# Minibinder design against a TonB C-terminal domain-containing protein

The target is a TonB C-terminal domain-containing protein from Rubrivirga sp. SAORIC476, possibly just one domain of it.

Target sequence: MQGLARLALTSLLVALAAGCDSQPSPDVVYSLDEVAMRPTPLIGWSTAALLYDYPEFASRAGIDGAVRVSVVVGPDGTSQDPRIESSPNELLSEHALATVRALVWEPGEVNGAAVRVRGDVCVRYELEGTGVEAVGSTVFGWCGS

Starting binder: NNENMTRKELLEEIFELYEAKIESLERRLRALREAGDDSEEGREEIRRIEGQLRELKEQRKRVAEILAKMQ

The two are predicted to dock like this:
């Protein structure tokens, strides 16, 4: 009798404590490989690429390539501390940073809780044609995807 | 401060960005149609803008639905 009552009470307290103890710390920054759910732009990667035009001076000058942007996605879905890790040109860097800063995210998750996640966004800048007739496109995504 | 915007405020800004972009593309589309350019380049540009408008309007609707749930 007492053993069953203690066990039931202990089980309730353990469930509450386990829920609290299993929650990730807000100070921890996870990597993309450590989370069950990776952060994704709320509007999707393809729509994110449409927020800002290909930089006009870059397209006219034939400037293309790949930019890597490091960013922390907060549990509130905001972009934190975006930085250029590599870039072929400053105009592409400015465009990539502006886009990543403006993104709202579905946050990454560990144990069903939103967490801070650091990852690298790869942005590819592609051109068709030359000069004033050049048509540019951009492709955003997590690097290695 | 400026970098501590809420998720709702960020979504409202994205909605405004899409409103502005949609309006700009709609103006460009009207100008191209009124010019009557029958070239393949002109037709291809119109199709490109129409595709971009469909995508942007779909995602604007999605953002509006999310914002409505946050009311």
């Amino acid at each position: 009798m007492q053993g069953l009552a203690r066990l039931a009470l202990t089980s309730l307290l353990v469930a509450l404590a386990a829920g609290c103890d299993s929650q990730p710390s807000p100070d921890v920054v996870y990597s993309l490989d450590e989370v069950a759910m990776r952060p994704t732009p709320l509007i999707g990667w393809s729509t994110a690429a449409l927020l800002y035009d290909y930089p006009e001076f870059a397209s006219r000058a034939g400037i293309d390539g790949a930019v890597r942007v490091s960013v922390v996605v907060g549990p509130d879905g905001t972009s934190q501390d975006p930085r250029i890790e590599s870039s072929p040109n400053e105009l592409l860097s400015e465009h990539a940073l502006a886009t990543v800063r403006a993104l709202v995210w579905e946050p990454g998750e560990v144990n069903g809780a939103a967490v801070r996640v650091r990852g690298d966004v790869c942005v590819r800048y592609e051109l068709e044609g030359t000069g004033v007739e050049a048509v540019g496109s951009t492709v955003f995504g997590w690097c290695g995807s | 401060n400026n970098e501590n915007m809420t998720r709702k405020e960020l979504l409202e800004e994205i909605f405004e960005l899409y409103e502005a972009k949609i309006e700009s593309l709609e103006r460009r589309l009207r100008a191209l149609r009124e010019a009557g350019d029958d070239s393949e380049e002109g037709r291809e540009e119109i199709r490109r803008i129409e595709g971009q408008l469909r995508e942007l309007k779909e995602q604007r609707k999605r953002v509006a639905e999310i914002l409505a749930k946050m009311q």

Every structure and binding effect described here, however believable, is computed rather than measured.

## The binder's two helices and leading loop

Round 1 applies p.Met5Trp, p.Ile14Ser and p.Leu56Ser to the starting binder, and the result ranks worse. Position 5 is in the leading loop, 14 in helix 1 and 56 in helix 2. Neither design can be placed reliably on the target, so contacts cannot explain the difference, though serine generally supports a helix and its hydrophobic face less well than isoleucine or leucine. The starting design remains the reference, the best so far, on which each new round builds.

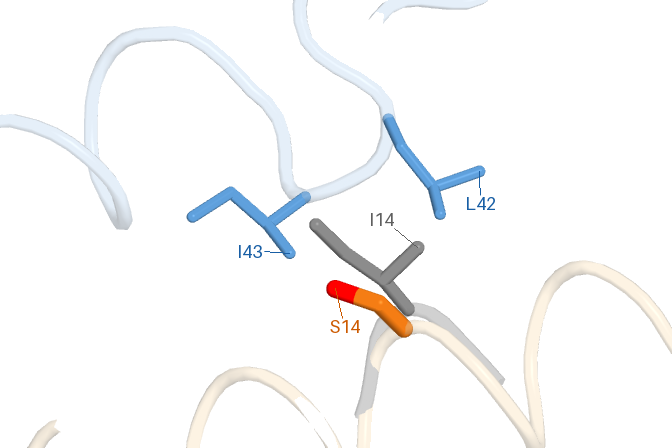
The p.Ile14Ser site near target Leu42 and Ile43, with the old binder overlaid on the new pose, the old side chain in gray, the new in orange and target residues in blue. In every panel, a dashed line is a polar contact in that particular model; the description keeps to bonds found in a majority of the models.

Round 2 combines p.Asn2Thr, p.Tyr18Lys and p.Gln59Asn, and the modelled interface improves greatly. The binder now has a defined position. In helix 1, Lys18 rests against target Leu51, presumably using the hydrocarbon part of its side chain. In helix 2, Asn59 hydrogen-bonds to the backbone of target Ile43 and lies against Ile43 and Thr47, a setting that plausibly suits a short amide. Thr2, in the loop, makes no lasting contact. The credit cannot be divided among the swaps, and all three enter the reference.

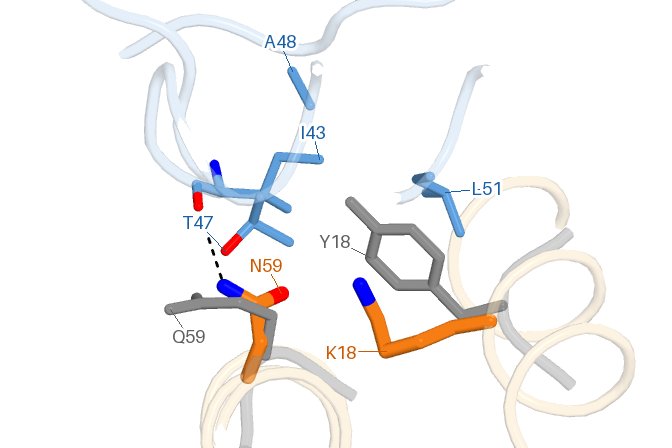
The p.Tyr18Lys and p.Gln59Asn swaps beside target Ile43, Thr47, Ala48 and Leu51.

## Around target Val104 and Ile43

In round 3, p.Leu10Lys is predicted to be plainly helpful. Leu10, in helix 1, touches target Thr78 and Val104. Lysine gives up Thr78, keeps Val104 and adds a hydrogen bond to the backbone of target Arg101. The likely advantage is that its long stem still covers a hydrophobic neighbor while its amino group reaches a carbonyl, which leucine cannot bond to. Lys10 is carried forward.

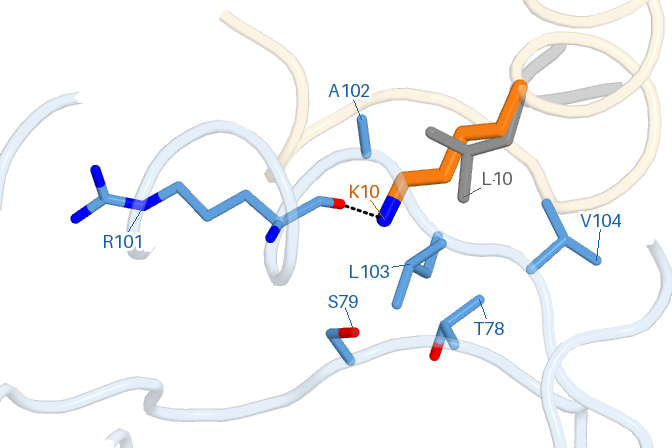
The p.Leu10Lys swap with target Thr78, Arg101, Ala102 and Val104 among the surrounding residues.

With p.Arg7Asn, p.Leu17Val and p.Asn59Val, round 4 scores far below the reference. In the reference, binder Arg7 hydrogen-bonds to the backbone of target Asp76 and Trp105 and leans on Val104, while Leu17 meets target Leu51 and Tyr52. Asn59 bonds to both the Ile43 backbone and Thr47. The variant has no dependable placement. Valine cannot make the side-chain bonds of Asn59, and the swaps at 7 and 17 shorten the binder's reach, so any of them could contribute. None is kept.

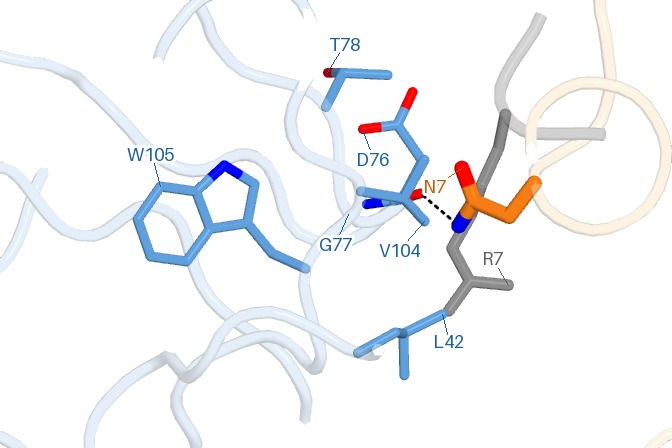
The p.Arg7Asn swap near target Asp76, Thr78, Val104 and Trp105.

Round 5 tries p.Arg7Ile alone, which is predicted to be harmless but brings no gain. This helix 1 position loses its bonds to the backbone of target Asp76 and Trp105, and the isoleucine instead settles against Thr78 and Val104. Nonpolar contact apparently makes up for the missing bonds, suggesting that they are dispensable. The reference keeps Arg7.

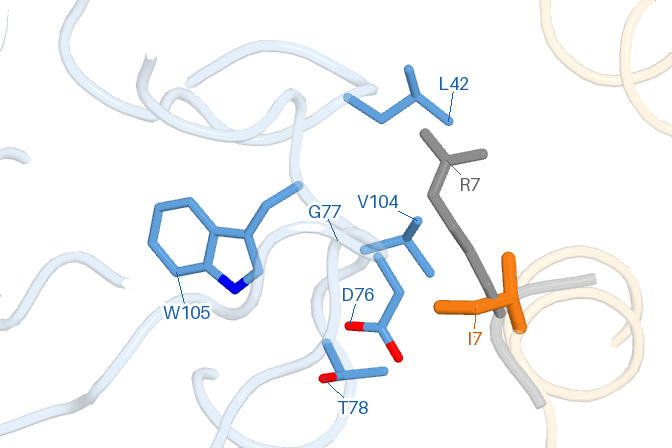
The p.Arg7Ile swap, shown with target Asp76, Thr78, Val104 and Trp105.

The swaps of round 6 are p.Arg7Thr, p.Arg47Ala and p.Asn59Gln, and the design ranks far worse. Its position on the target is uncertain, so no new contacts can be read. Binder Arg47, in helix 2, has no persistent target partner to lose, which directs suspicion to the other two sites. Threonine offers less nonpolar surface to target Val104 than isoleucine does. Glutamine, one carbon longer than asparagine, may misplace the amide that bonds to target Ile43 and Thr47. The starting design also has Gln59 and is similarly hard to place, but that does not isolate the cause. The reference is unchanged.

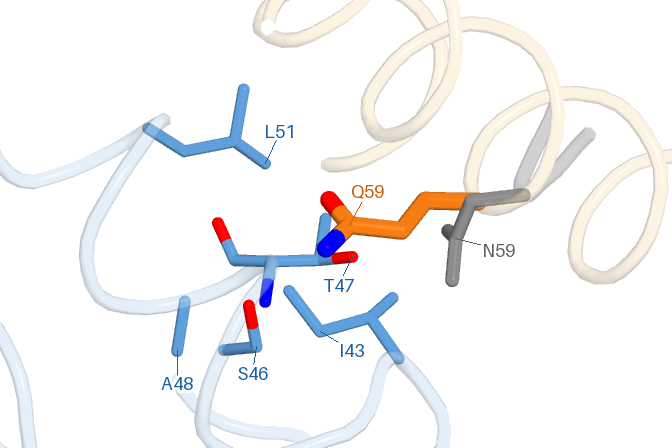
The p.Asn59Gln swap near target Ile43, Ser46 and Thr47, with the variant overlaid on the earlier design's pose.

Round 7 pairs p.Arg7Val with p.Lys18Leu and scores far above the reference. Val7 retains the contact with target Val104, without arginine's backbone bonds, and Leu18 takes over the contact with target Leu51. Elsewhere, binder Leu11 moves off target Leu42, and binder Glu55 off target Leu50. No new partner accounts for the gain. One reading is that compact hydrophobic side chains suit these nonpolar spots better than flexible, charged ones. The neutral result for Ile7 hints at a role for Leu18, but neither swap is tested alone. Both join the reference.

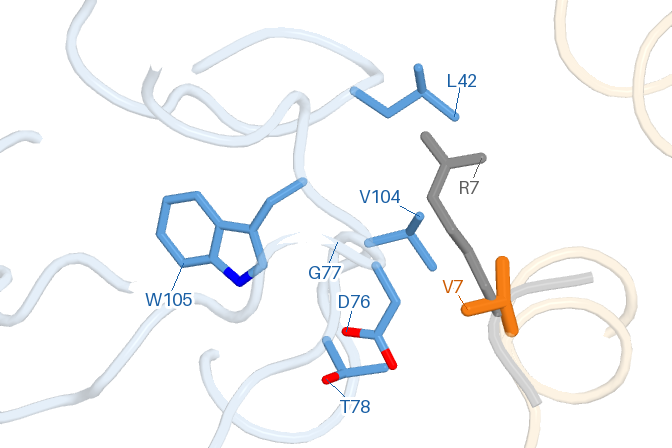
The p.Arg7Val swap among target Leu42, Asp76, Thr78, Val104 and Trp105.

## Helix 2 and the edge by target Leu42

Round 8 introduces p.Glu40Arg, p.Arg47Ala and p.Gly51Ser, and ranks about level with the reference. All three binder positions are in helix 2, and none holds a contact with the target before or after. That probably explains why even a charge reversal passes unnoticed. It also makes p.Arg47Ala a less likely cause of the drop in round 6. These swaps are not adopted.

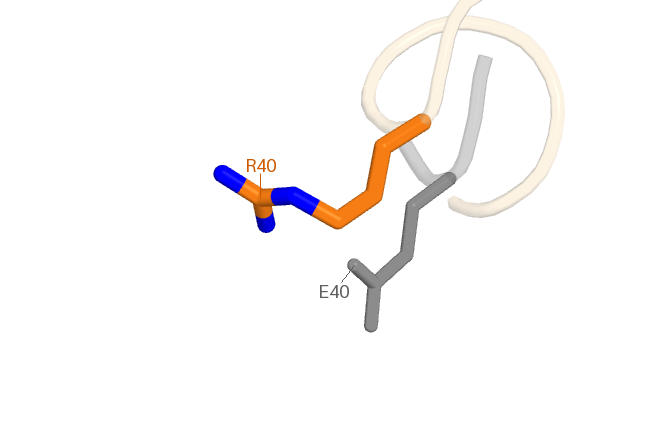
The p.Glu40Arg swap, with no target residue near enough to be drawn.

In round 9, p.Met5Trp and p.Ile66Arg leave the modelled interface about as good as before. Loop position 5 stays free of the target as either methionine or tryptophan. Near the end of helix 2, Arg66 preserves isoleucine's contact with target Leu42 and adds a salt bridge to target Glu106. An exposed ion pair often gains little over the same charges in water, which may be the case here. The reference stays as it is.

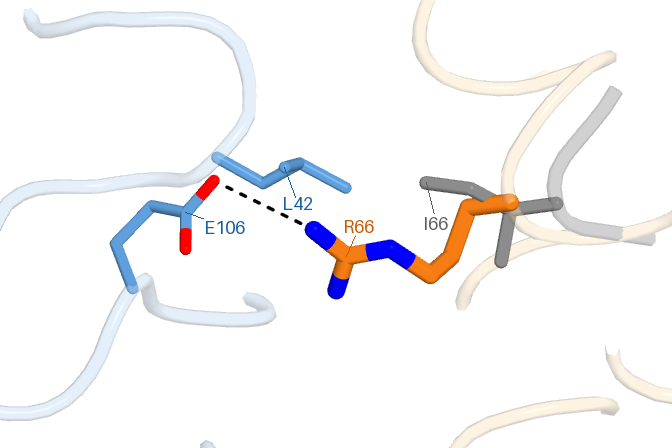
The p.Ile66Arg swap next to target Leu42 and Glu106.

Round 10 brings p.Leu11Ile, p.Lys21Tyr and p.Ile66Phe, a set predicted to be very harmful. Each site keeps its target partners: Val104 for position 11, Leu50 and Leu51 for position 21 in helix 1, and Leu42 for position 66. Ile11 also reaches target Leu42, and binder Leu56 picks up target Thr47. However, binder Val7 parts from target Val104 and binder Leu17 from target Leu51. The aromatic rings or the altered branching at 11 may shift the binder enough to loosen helix 1. The set is dropped, with no single swap shown to be responsible.

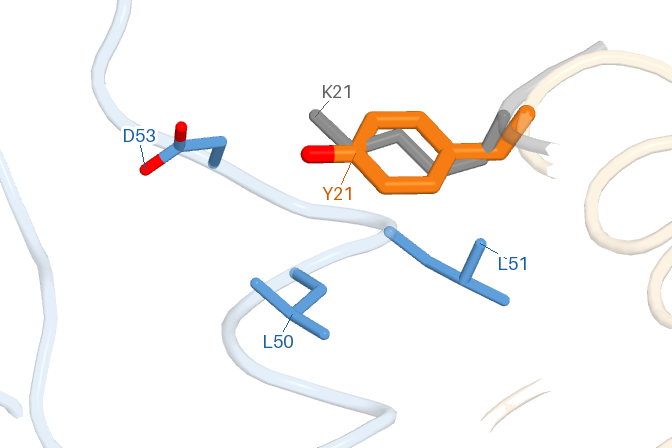
The p.Lys21Tyr swap facing target Leu50, Leu51 and Asp53.

Round 11 makes p.Ile66Arg on its own and scores about the same as the reference. As in round 9, arginine maintains the contact with target Leu42 and pairs with Glu106, so the tryptophan at position 5 was evidently not masking a benefit. Binder Arg62 already forms a salt bridge with that glutamate, perhaps leaving little for another positive charge to add. Ile66 is retained.

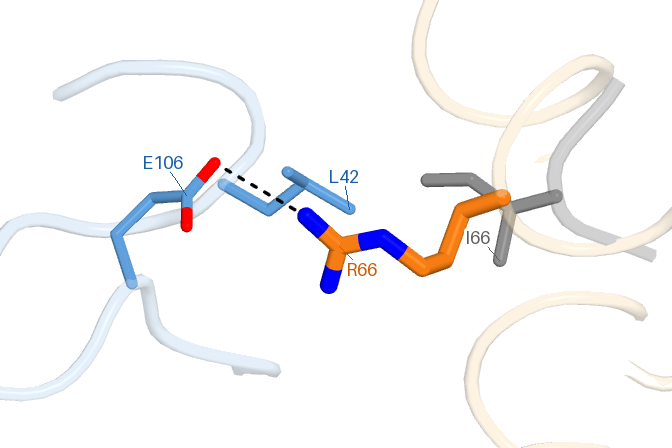
The p.Ile66Arg swap alone, with target Leu42 and Glu106.

## The target helix from Ser46 to Leu51 and the Val104 flank

Under p.Leu17Val, p.Leu18Arg and p.Glu55Leu in round 12, the modelled interface deteriorates sharply, and the binder no longer takes a well-defined position. In the reference, binder Leu17 and Leu18 cover target Leu51, with Leu17 also reaching Tyr52. Glu55, in helix 2, lies along target Ser46 and Thr47 and hydrogen-bonds to both, including the Thr47 backbone. The swaps shorten one hydrophobic side chain, put a charge in place of another and remove the glutamate's bonding group. Each is a plausible liability, and none goes forward.

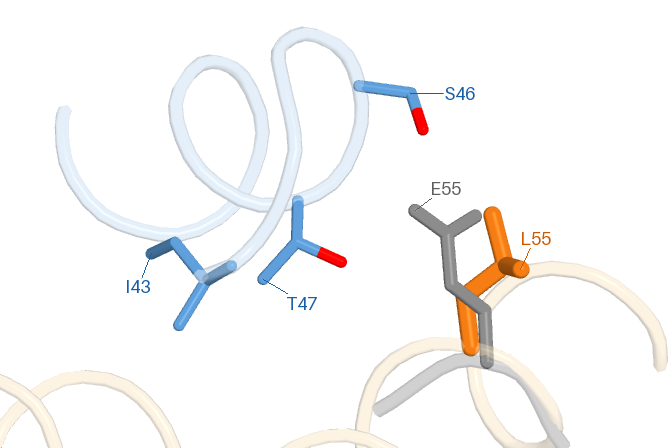
The p.Glu55Leu swap near target Ile43, Ser46 and Thr47, with the variant superimposed on the earlier design's pose.

For round 13, p.Glu13Gln and p.Glu65Arg are together predicted to be neutral. Neither binder glutamate has a regular target partner. Gln13, in helix 1, only grazes target Ala102, and Arg65, in helix 2, stays clear of the target. Charge seems to matter little at these peripheral sites, and the reference keeps both glutamates.

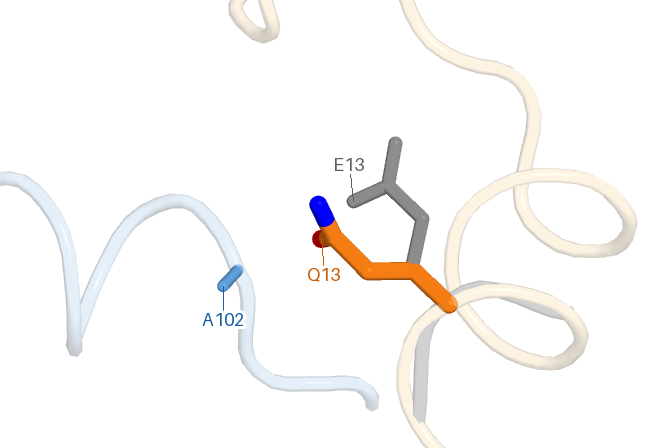
The p.Glu13Gln swap beside target Ala102.

Round 14 has the single swap p.Leu11Arg, which ranks plainly worse. Leu11 sits against target Val104. Arginine keeps that contact and extends to target Leu42, but binder Val7 loses its own hold on Val104. The arginine finds no hydrogen bond or salt bridge, so the likely costs are an unpaired charge among nonpolar groups and a displaced neighbor. Ile11 in round 10 comes with the same gain and loss at Leu42 and Val104, suggesting that shape matters too. Leu11 stays.

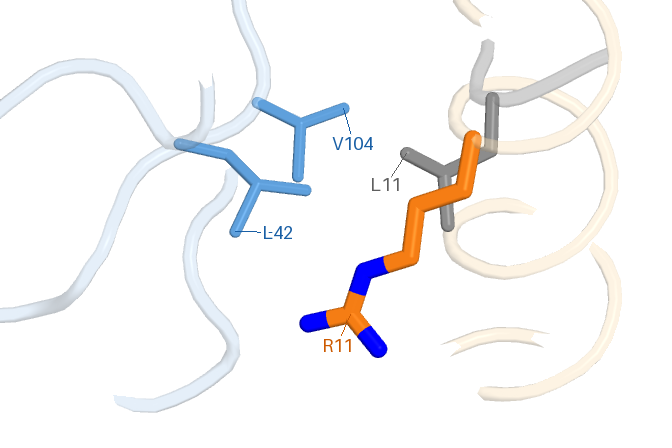
The p.Leu11Arg swap with target Leu42 and Val104.

Round 15, with p.Leu18Trp, p.Glu55Lys and p.Arg62Gln, scores well below the reference, by a large margin. Trp18 spreads from target Leu51 onto Ile43 and Thr47, and binder Leu11 gains target Leu42, but the polar contacts suffer. Lys55 only brushes target Ser46 and makes none of the glutamate's bonds. Gln62, in helix 2, loses both arginine's bond to the target Leu42 backbone and its salt bridge to Glu106. Binder Ile14 also leaves target Val104, and Asn59 no longer nestles against Ile43. Lost bonds, crowding by tryptophan or both may be responsible. The swaps are discarded.

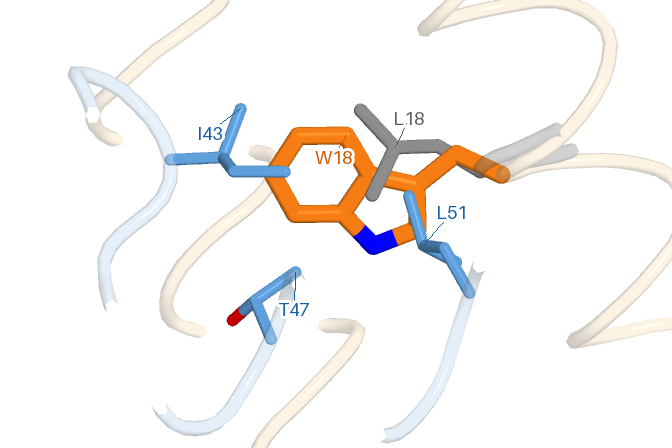
The p.Leu18Trp swap against target Ile43, Thr47 and Leu51.

In round 16, the combination of p.Leu18Asn, p.Glu55Asp and p.Leu56Phe is predicted to be strongly harmful. Asn18 makes only marginal contact with target Leu51. Asp55 keeps the negative charge but loses the bonds to target Ser46 and Thr47, barely reaching the latter, which suggests that length matters here. Phe56 extends leucine's contact with target Leu50 to Thr47 and Leu51. Meanwhile, binder Ile14 separates from target Ile43 and Val104, and Asn59 loses its bond to the Ile43 backbone. Whatever the ring adds does not appear to offset these losses, and the reference stands.

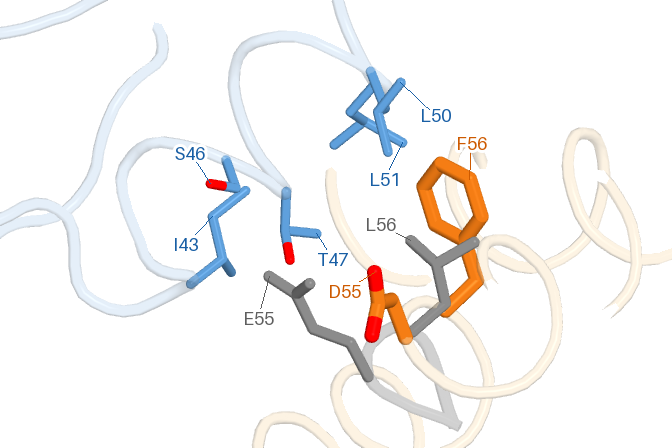
The p.Leu56Phe and p.Glu55Asp swaps alongside target Ile43, Ser46, Thr47, Leu50 and Leu51.

## The whole interface

The best design is the one from round 7. It differs from the start by p.Asn2Thr, p.Arg7Val, p.Leu10Lys, p.Tyr18Leu and p.Gln59Asn, ranks far better and has a confidently predicted interface.

Final binder: NTENMTVKEKLEEIFELLEAKIESLERRLRALREAGDDSEEGREEIRRIEGQLRELKENRKRVAEILAKMQ

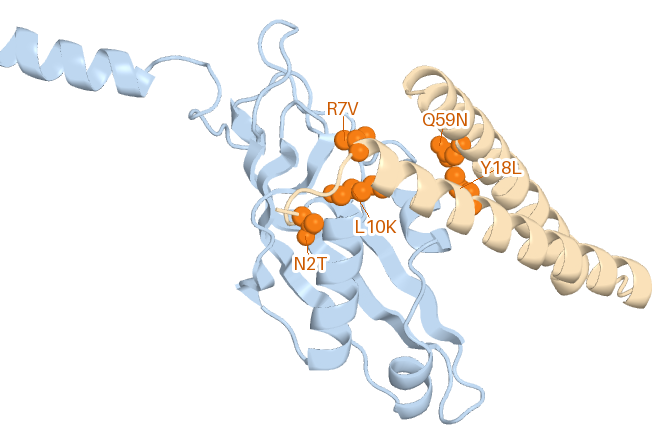
The final complex, with the target in pale blue, the binder in pale orange and side chains that differ from the start as orange spheres.

## What the target wants from a binder

The predictions favor a helix 1 with a mostly aliphatic face. Binder Val7, Leu11 and Ile14 gather around target Val104, with Ile14 also on Ile43, while Leu17 and Leu18 cover target Leu51 and Leu17 meets Tyr52. Lysine fits at either side of this face. Lys10 touches Val104 and bonds to the target Arg101 backbone, the only gain traced to a single swap, and Lys21 lies over target Leu50 and Leu51.

On helix 2, they favor polar side chains of the right reach: Glu55 for target Ser46 and Thr47, Asn59 for the Ile43 backbone and Thr47, and Arg62 for the Leu42 backbone and Glu106. Binder Gln52 and Leu56 border these on target Leu50, and position 66 covers target Leu42 about equally well as isoleucine or arginine.

The clearest swap to avoid is arginine at binder position 11. Designs also fare much worse when they replace Glu55 or Asn59, shorten Leu17, or put aromatic rings at 18, 21, 56 or 66, although that evidence comes from combined swaps. Changes at the outlying positions 5, 13, 40, 47, 51 and 65 bring no predicted benefit, and extra contacts offer little when the established ones around target Ile43, Leu51 and Val104 give way.